The target was a DUF551 domain-containing protein from Enterobacterales.

Target sequence: MQGTNWVKVSERLPENGEQVLVVDIDGFIYLATHEYCSFQIITKEDGELIETVARFVTHWMPLPPIPEGE

Starting antibody Fv, with each chain numbered sequentially: VH: EVQLVQSGAEVKKPGESLKISCKGSGYTSTNYYDGWVRQMPGKGLEWMGYIVPYRNKTRYSEKFKVQVTISADKSISTAYLQWSSLKASDTAMYYCARGDRFEGSPDSDFVWGQGTLVTVSS VL: DIVMTQTPLSLSVTPGQPASISCRSSQSLLEYNGKNQLHWYLQKPGQSPQLLIYEASNRASGVPDRFSGSGSGTDFTLKISRVEAEDVGVYYCMQEYTSIPTFGQGTKVEIK

This is the structural model for those sequences.
């Protein structure tokens, strides 16, 4: 529980289809889905959703649990 | 079409300050980064550093750390390379290059500016 | 810093003959996604660098098929199957594995 800290992509990758948090080389954190050694993301460009691949990902971690109640 | 247009050539004397610019157009991504590359006369290409304007992140090659300042104004898609006190050894061609942190976007390939020649002589 | 070492530094080629340029990195450029973050550029006299090959082996748009790249990890090769007069210039390999890219020293290609 402490801190399931970030996992280096060089050590192991998530399961295929797993949605995870990633951090890149600039320290920027975002949501991605891992598929076959790629981290897929969806971005929005001028009102259109664009599926693309994150670059320079250094670490990933499982999504935190959704807060309960309220 | 994505383009980078750099400011014009500069002829300066040692000790003077200088700020050159690199303006992007046709770029819709906010995940771009702008790098600066030096080419001394007759020499190879050397990466100096980069800025990621929308992430407020700037990094320098160790060789160029403290020798220059890289900055940007994201509202006009422009990056800057700046010297507070030029030396004759700063005489070089300076290119900007723009990349993206995401693969597969229209802006994923590096785009290069045309270069800015800086000549520093007494 | 990743050091990129090119060989040879200069190459004089008879038109129509092949050319081969080697690039070695001080550490592996192979990412977790199976892609090598190694690119080849050509700088023609008086011009900005232009991308030839990305990710070790993919030709950039508009690049003739006489250019090919190969290699993985630390050892990479650019080949020109038949050198033409328009291929004159300086060829650079560049790694994009770390936050600050680094170039090789360059290989000047001339026609003899």
């Amino acid at each position: 529980m402490q801190g399931t800290n970030w996992v280096k992509v060089s050590e192991r990758l998530p399961e295929n289809g797993e949605q995870v948090l990633v951090v890149d080389i600039d320290g920027f954190i975002y949501l991605a889905t891992h598929e076959y050694c790629s981290f897929q993301i969806i971005t929005k460009e001028d009102g259109e959703l664009i599926e693309t691949v994150a670059r320079f990902v250094t670490h990933w971690m499982p999504l935190p649990p959704i807060p309960e109640g309220e | 079409e994505v383009q980078l247009v750099q400011s014009g050539a500069e002829v300066k004397k040692p000790g003077e300050s200088l700020k050159i610019s690199c303006k992007g157009s046709g770029y819709t991504s906010t995940n771009y980064y702008d790098g600066w590359v030096r080419q001394m006369p007759g020499k190879g290409l050397e990466w100096m550093g980069y800025i990621v304007p929308y992430r407020n992140k700037t990094r320098y090659s160790e060789k160029f750390k403290v020798q220059v300042t890289i900055s940007a104004d994201k509202s006009i898609s422009t990056a800057y390379l700046q010297w507070s006190s030029l030396k004759a050894s700063d005489t070089a061609m300076y290119y900007c290059a723009r990349g993206d942190r995401f693969e597969g976007s229209p802006d994923s390939d590096f785009v290069w500016g045309q270069g800015t020649l800086v000549t520093v002589s007494s | 810093d990743i050091v990129m070492t090119q060989t040879p530094l200069s190459l004089s080629v008879t038109p129509g003959q092949p050319a081969s340029i080697s690039c070695r990195s001080s550490q592996s450029l192979l990412e977790y996604n199976g892609k090598n973050q190694l690119h080849w550029y050509l700088q023609k006299p008086g011009q900005s660098p232009q991308l030839l090959i990305y990710e070790a082996s993919n030709r950039a748009s508009g690049v003739p098929d006489r250019f090919s790249g190969s290699g993985s990890g630390t050892d990479f090769t650019l080949k020109i199957s038949r050198v033409e007069a328009e291929d004159v210039g300086v060829y650079y390999c560049m790694q994009e594995y770390t936050s600050i890219p680094t170039f090789g020293q360059g290989t000047k290609v001339e026609i003899k």

No experiments stand behind these structures or binding outcomes; all are computed predictions.

The first variant, VH F102I in CDR-H3, left predicted binding about the same. Phenylalanine had rested against target Y30, I41, T43, T52 and A54, while isoleucine kept only T52. The contacts did not explain why that loss was tolerated, and the starting design remained the parent.

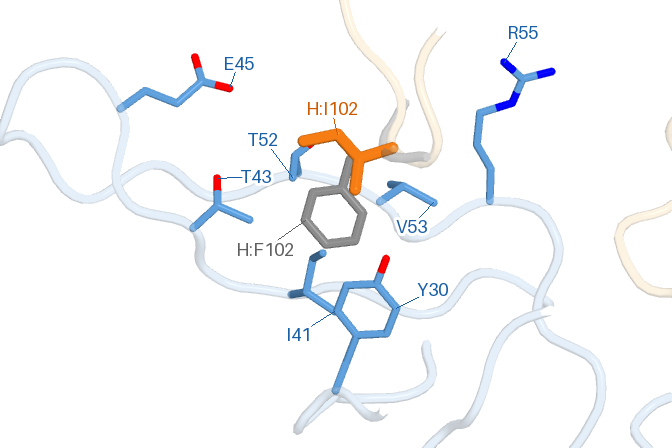
VH F102I, with the old side chain in gray, the new one in orange, and target residues including Y30, I41, T43 and T52 in blue. Each close-up shows one of several predicted models, with close polar atoms joined by dashes; the text goes by what most predictions agree on, which may be fewer bonds.

VL S99R, in CDR-L3, was expected to enhance affinity. Serine had touched target I25, whereas arginine formed salt bridges with target D24 and D26 and lay against F56. Nearby, VH R55 gave up its bridges to both aspartates, and VH R101 traded its bridge to target D26 for contact with F28 and a hydrogen bond to Y30. A long, positive side chain at VL 99 seemed well placed to serve this acidic patch, and the variant became the parent.

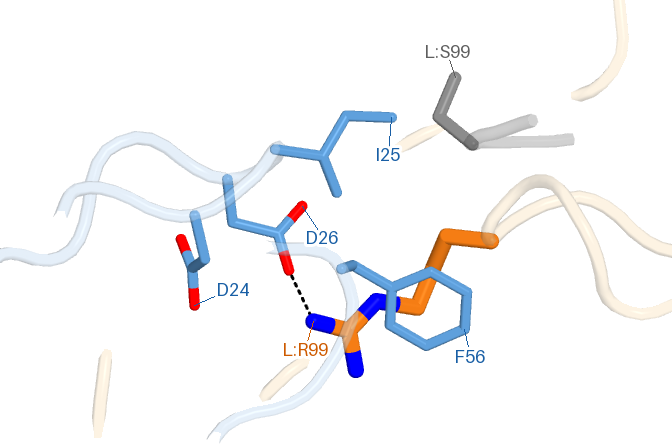
VL S99R beside target D24, I25, D26 and F56.

Shortening a CDR-H3 acid with VH E103D made little difference in silico. Aspartate lost a backbone hydrogen bond to target T52, but kept the backbone pairing with V53 and the packing against V53 and R55. Main-chain pairing needs no particular side-chain length, which may explain the tolerance. The parent kept its glutamate.

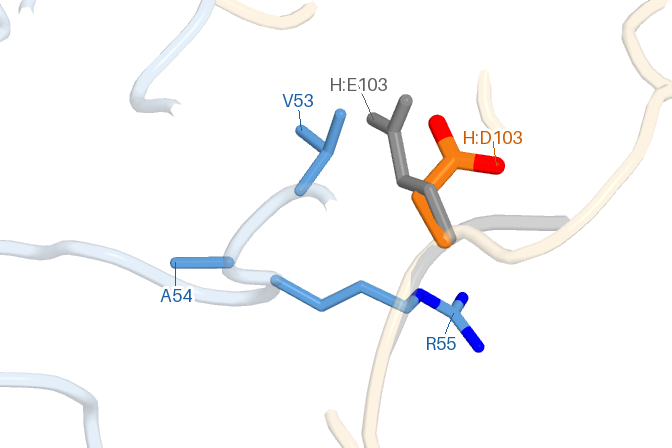
VH E103D with target V53, A54 and R55.

In CDR-L1, VL N33V was predicted to diminish binding. Asparagine had sat against target C37; valine met S38 instead, and the antibody shifted on the target. VH V52 gained contact with target D26 and F28, and VL E31 bridged to target R55, but hydrogen bonds from VH S29 and N31 to target E45 disappeared, as did one from the VH D100 backbone to target R55. The cost may have come from this wider rearrangement, and the swap was dropped.

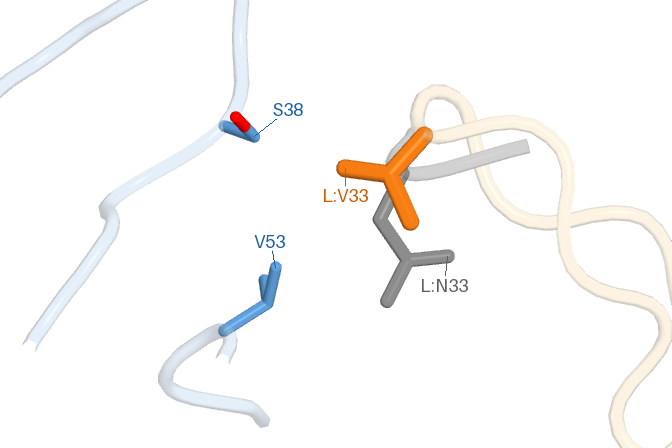
VL N33V near target S38 and V53, with the old binder laid onto the new pose.

VH F102L underperformed the parent in silico. Where the ring had spanned target Y30, I41, T43 and T52, leucine reached only Y30. Its neighbors loosened too: VH D100 and E103 lost backbone hydrogen bonds to target R55 and T52, respectively, although VL Q37 gained a hydrogen bond to target R55. Since isoleucine had shed packing without a penalty, the disturbance along CDR-H3 was a likelier cause than the missing ring alone. Phenylalanine stayed.

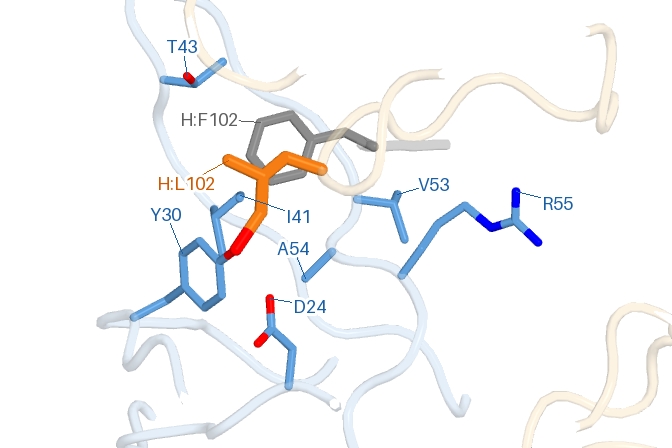
VH F102L among target residues including Y30, I41, T43 and R55.

With VH R55Y, in CDR-H2, expected affinity was essentially unchanged. Tyrosine leaned on target F28 as arginine had, and VH N31 picked up a hydrogen bond to the backbone of target K44. This arginine no longer made salt bridges in the parent, so its charge was probably dispensable. The swap was not carried forward.

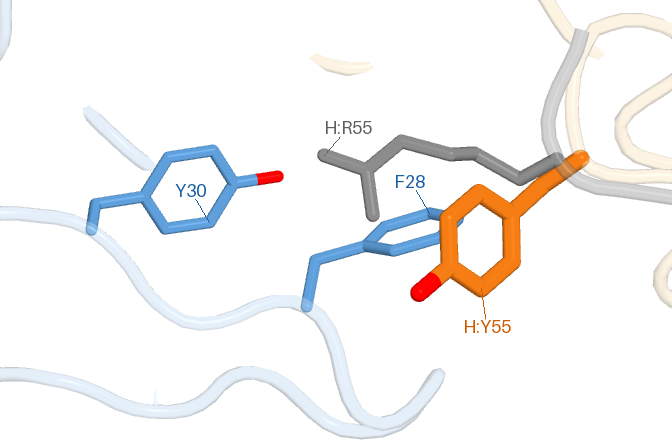
VH R55Y next to target F28 and Y30.

The CDR-H3 swap VH R101K was expected to reduce affinity. Lysine preserved the contact with target F28 and the hydrogen bond to Y30, and even added a salt bridge to D24. However, the VH D100 backbone lost its hydrogen bond to target R55, which may have outweighed the new charge pair. The parent stood.

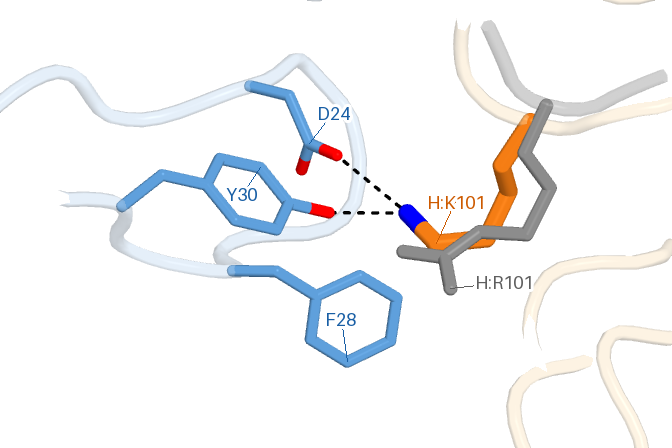
VH R101K with target D24, F28 and Y30.

Placing tryptophan in CDR-L3 with VL R99W was predicted to diminish binding. The new ring settled against target I25, giving up the salt bridges to D24 and D26 and the contact with F56. VH R55 and R101 resumed their earlier bridges, while VH S29 and N31 lost hydrogen bonds to target E45. The VH arginines apparently could not make up for VL R99, which was retained.

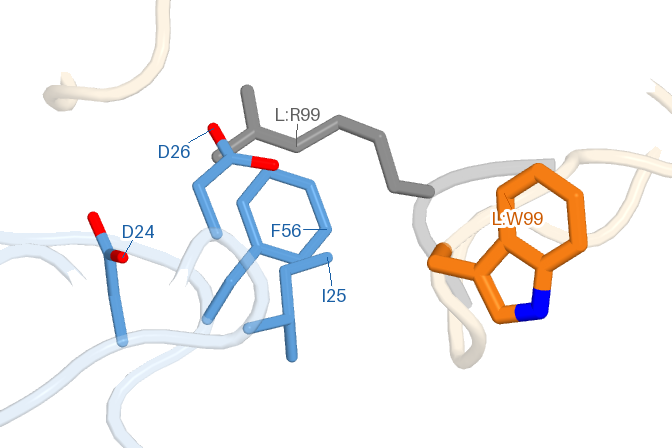
VL R99W alongside target D24, I25, D26 and F56.

At the same position, VL R99I underperformed in silico. Isoleucine touched target I25 and F56 but had no charge to offer the aspartates, and VH R101 switched from target Y30 back to D26. Keeping the F56 contact was not enough, which suggested that the salt bridges were arginine's main contribution. The variant was set aside.

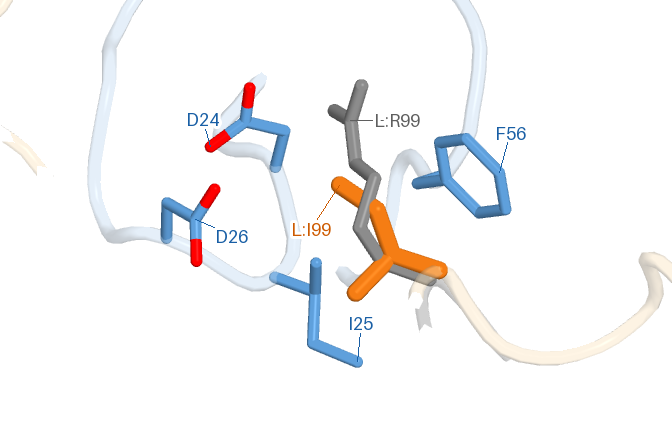
VL R99I beside target D24, I25, D26 and F56.

In CDR-H2, VH K57F was predicted to boost binding. Both side chains lay against target D26 and F28, but lysine had made no salt bridge there, and an aromatic ring plausibly made a better partner for F28. Elsewhere, VH N31 gained a hydrogen bond to the target K44 backbone, and VH R101 lost contact with target F28. This variant became the parent, carrying VL S99R + VH K57F.

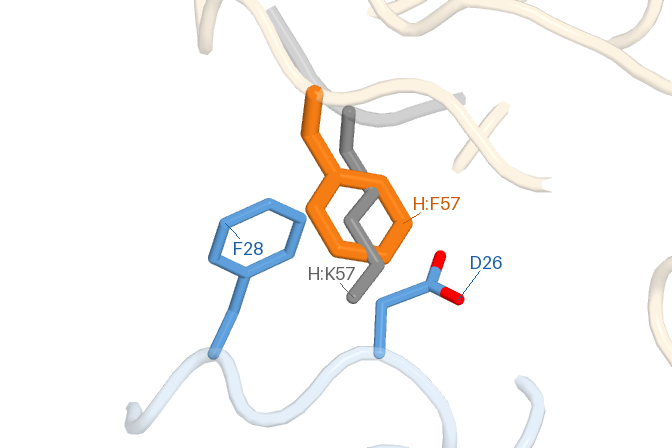
VH K57F with target D26 and F28.

VH R101Y outperformed that parent in silico. Arginine had hydrogen-bonded to target Y30, whereas tyrosine bonded to D24 and D26. VH R55 took over at target Y30, with both packing and a hydrogen bond. This division of labor seemed to satisfy both sites well enough to offset a new close approach between two positive residues, VL R99 and target R55. The tyrosine joined the parent.

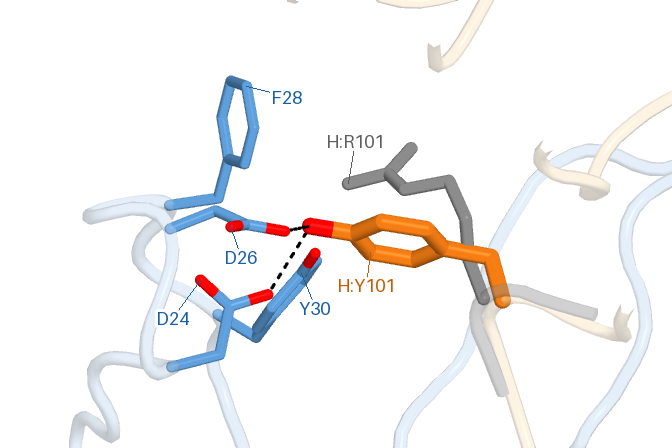
VH R101Y among target D24, D26, F28 and Y30.

Restoring the original serine with VL R99S was expected to reduce affinity. Serine still touched target F56 and removed the like-charge encounter with target R55, but both aspartate bridges vanished, along with a hydrogen bond from the VH S29 backbone to target E45. The bridges appeared to be worth more than any repulsion, even with VH Y101 engaging the same acids, so arginine stayed.

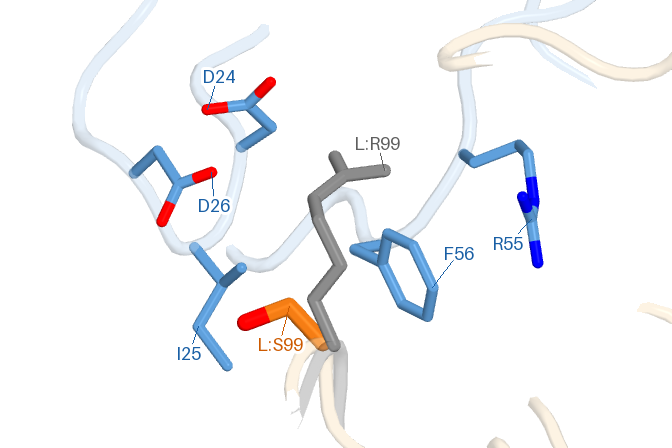
VL R99S near target D24, I25, D26, R55 and F56.

VH S29R, in CDR-H1, had no clear effect on predicted binding. Serine had hydrogen-bonded to target E45 through both backbone and side chain. Arginine merely rested against that glutamate, a reminder that neighboring opposite charges do not always form a salt bridge. The parent kept serine.

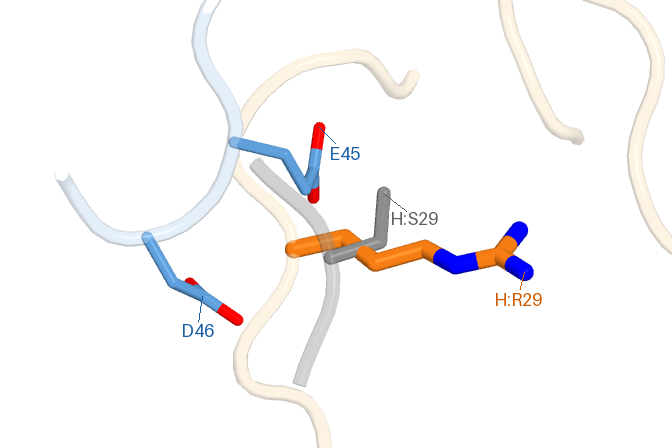
VH S29R beside target E45 and D46.

One position earlier, VH T28S performed on a par with the parent in silico. Threonine and serine both only grazed target E45 and D46, so the deleted methyl group probably had little work to do. The swap was not adopted.

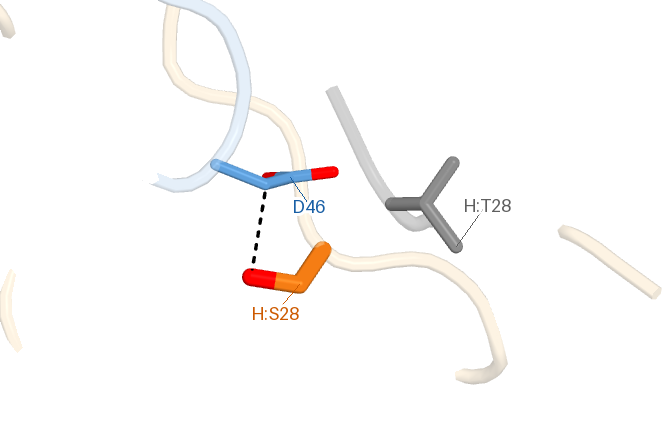
VH T28S near target D46.

Back in CDR-H2, VH R55V was predicted to diminish binding. Valine held on to target F28 but lost the packing and hydrogen bond that arginine now made with Y30. Tyrosine had been tolerated here, though in an earlier parent, so reach or hydrogen-bonding ability seemed more important than charge. Arginine was retained.

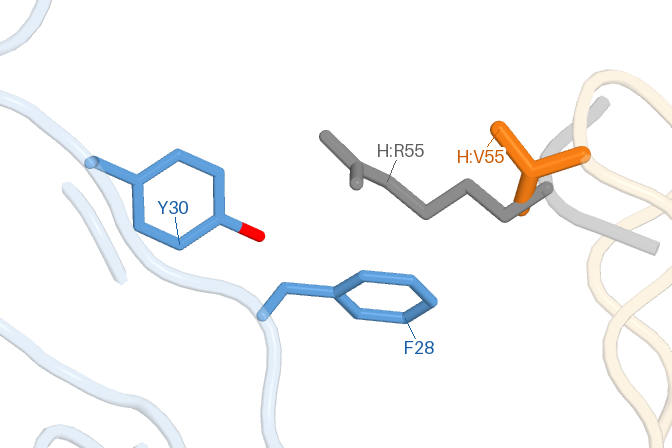
VH R55V with target F28 and Y30.

VL R99F was expected to reduce affinity sharply. Phenylalanine touched target I25 in place of arginine's contacts with D24, D26 and F56, and the VH S29 backbone lost its hydrogen bond to target E45. The result fit a preference for positive charge here, although the contacts did not explain why the penalty was so much larger than serine's. The parent was unchanged.

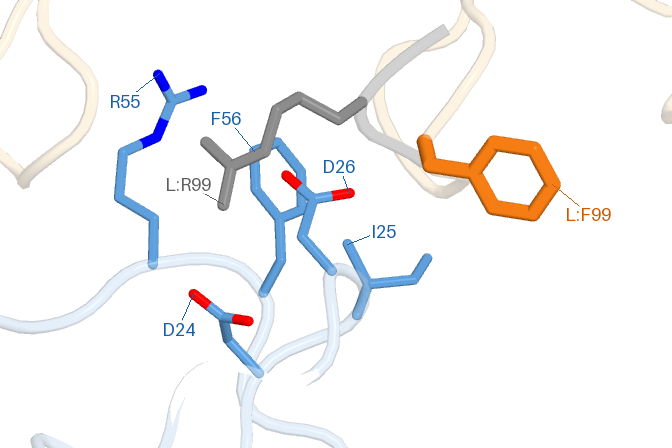
VL R99F alongside target D24, I25, D26, R55 and F56.

Removing a CDR-H2 ring with VH Y54G left modelled affinity about where it was. Neither residue made lasting contact with the target, which probably explained why so drastic a swap mattered so little. Tyrosine stayed.

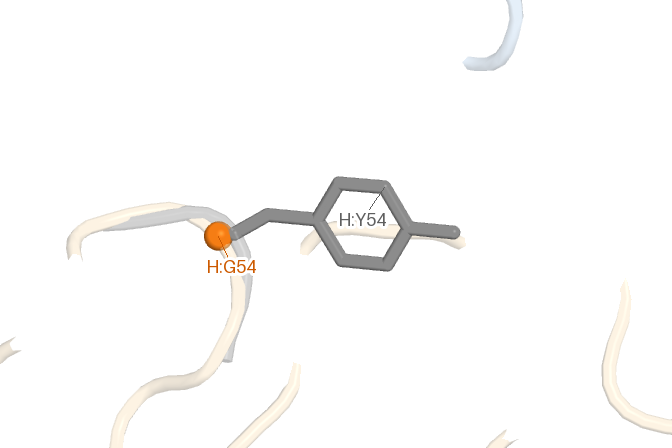
VH Y54G, with no target residue close enough to be drawn.

The best design overall combined VL S99R + VH K57F + VH R101Y. It far outperformed the starting design in silico, and its interface was predicted with confidence.

Final sequence: VH: EVQLVQSGAEVKKPGESLKISCKGSGYTSTNYYDGWVRQMPGKGLEWMGYIVPYRNFTRYSEKFKVQVTISADKSISTAYLQWSSLKASDTAMYYCARGDYFEGSPDSDFVWGQGTLVTVSS VL: DIVMTQTPLSLSVTPGQPASISCRSSQSLLEYNGKNQLHWYLQKPGQSPQLLIYEASNRASGVPDRFSGSGSGTDFTLKISRVEAEDVGVYYCMQEYTRIPTFGQGTKVEIK

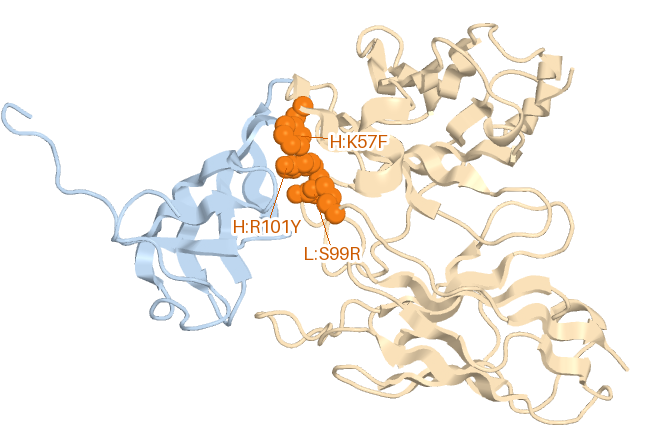
The whole final complex, with the target in pale blue, the binder in pale orange, and side chains that differ from the start as orange spheres.

Above all, the predictions favored a binder that engaged target D24 and D26, using arginine at VL 99 for salt bridges and tyrosine at VH 101 for hydrogen bonds, with VH Y50 and R59 also meeting D26. At target F28 and Y30, they favored phenylalanine at VH 57 against the former and a large side chain at VH 55, where arginine reached both.

Around that center, the favored design kept VH F102 across target Y30, I41, T43 and T52, and CDR-H3 backbone hydrogen bonds to target T52, V53 and R55, with either acid tolerated at VH 103. Small polar residues at VH 29 to 31 bonded to target K44 through D46, and VL N33 sat on target C37. VL Y32 packed against target V9, C37, F39 and V57, and VL E96 bridged to target R55, though neither was varied. The choices to avoid, by these predictions, were serine or hydrophobic residues at VL 99, valine at VH 55 or VL 33, and two seemingly mild replacements in CDR-H3: lysine at VH 101 and leucine at VH 102.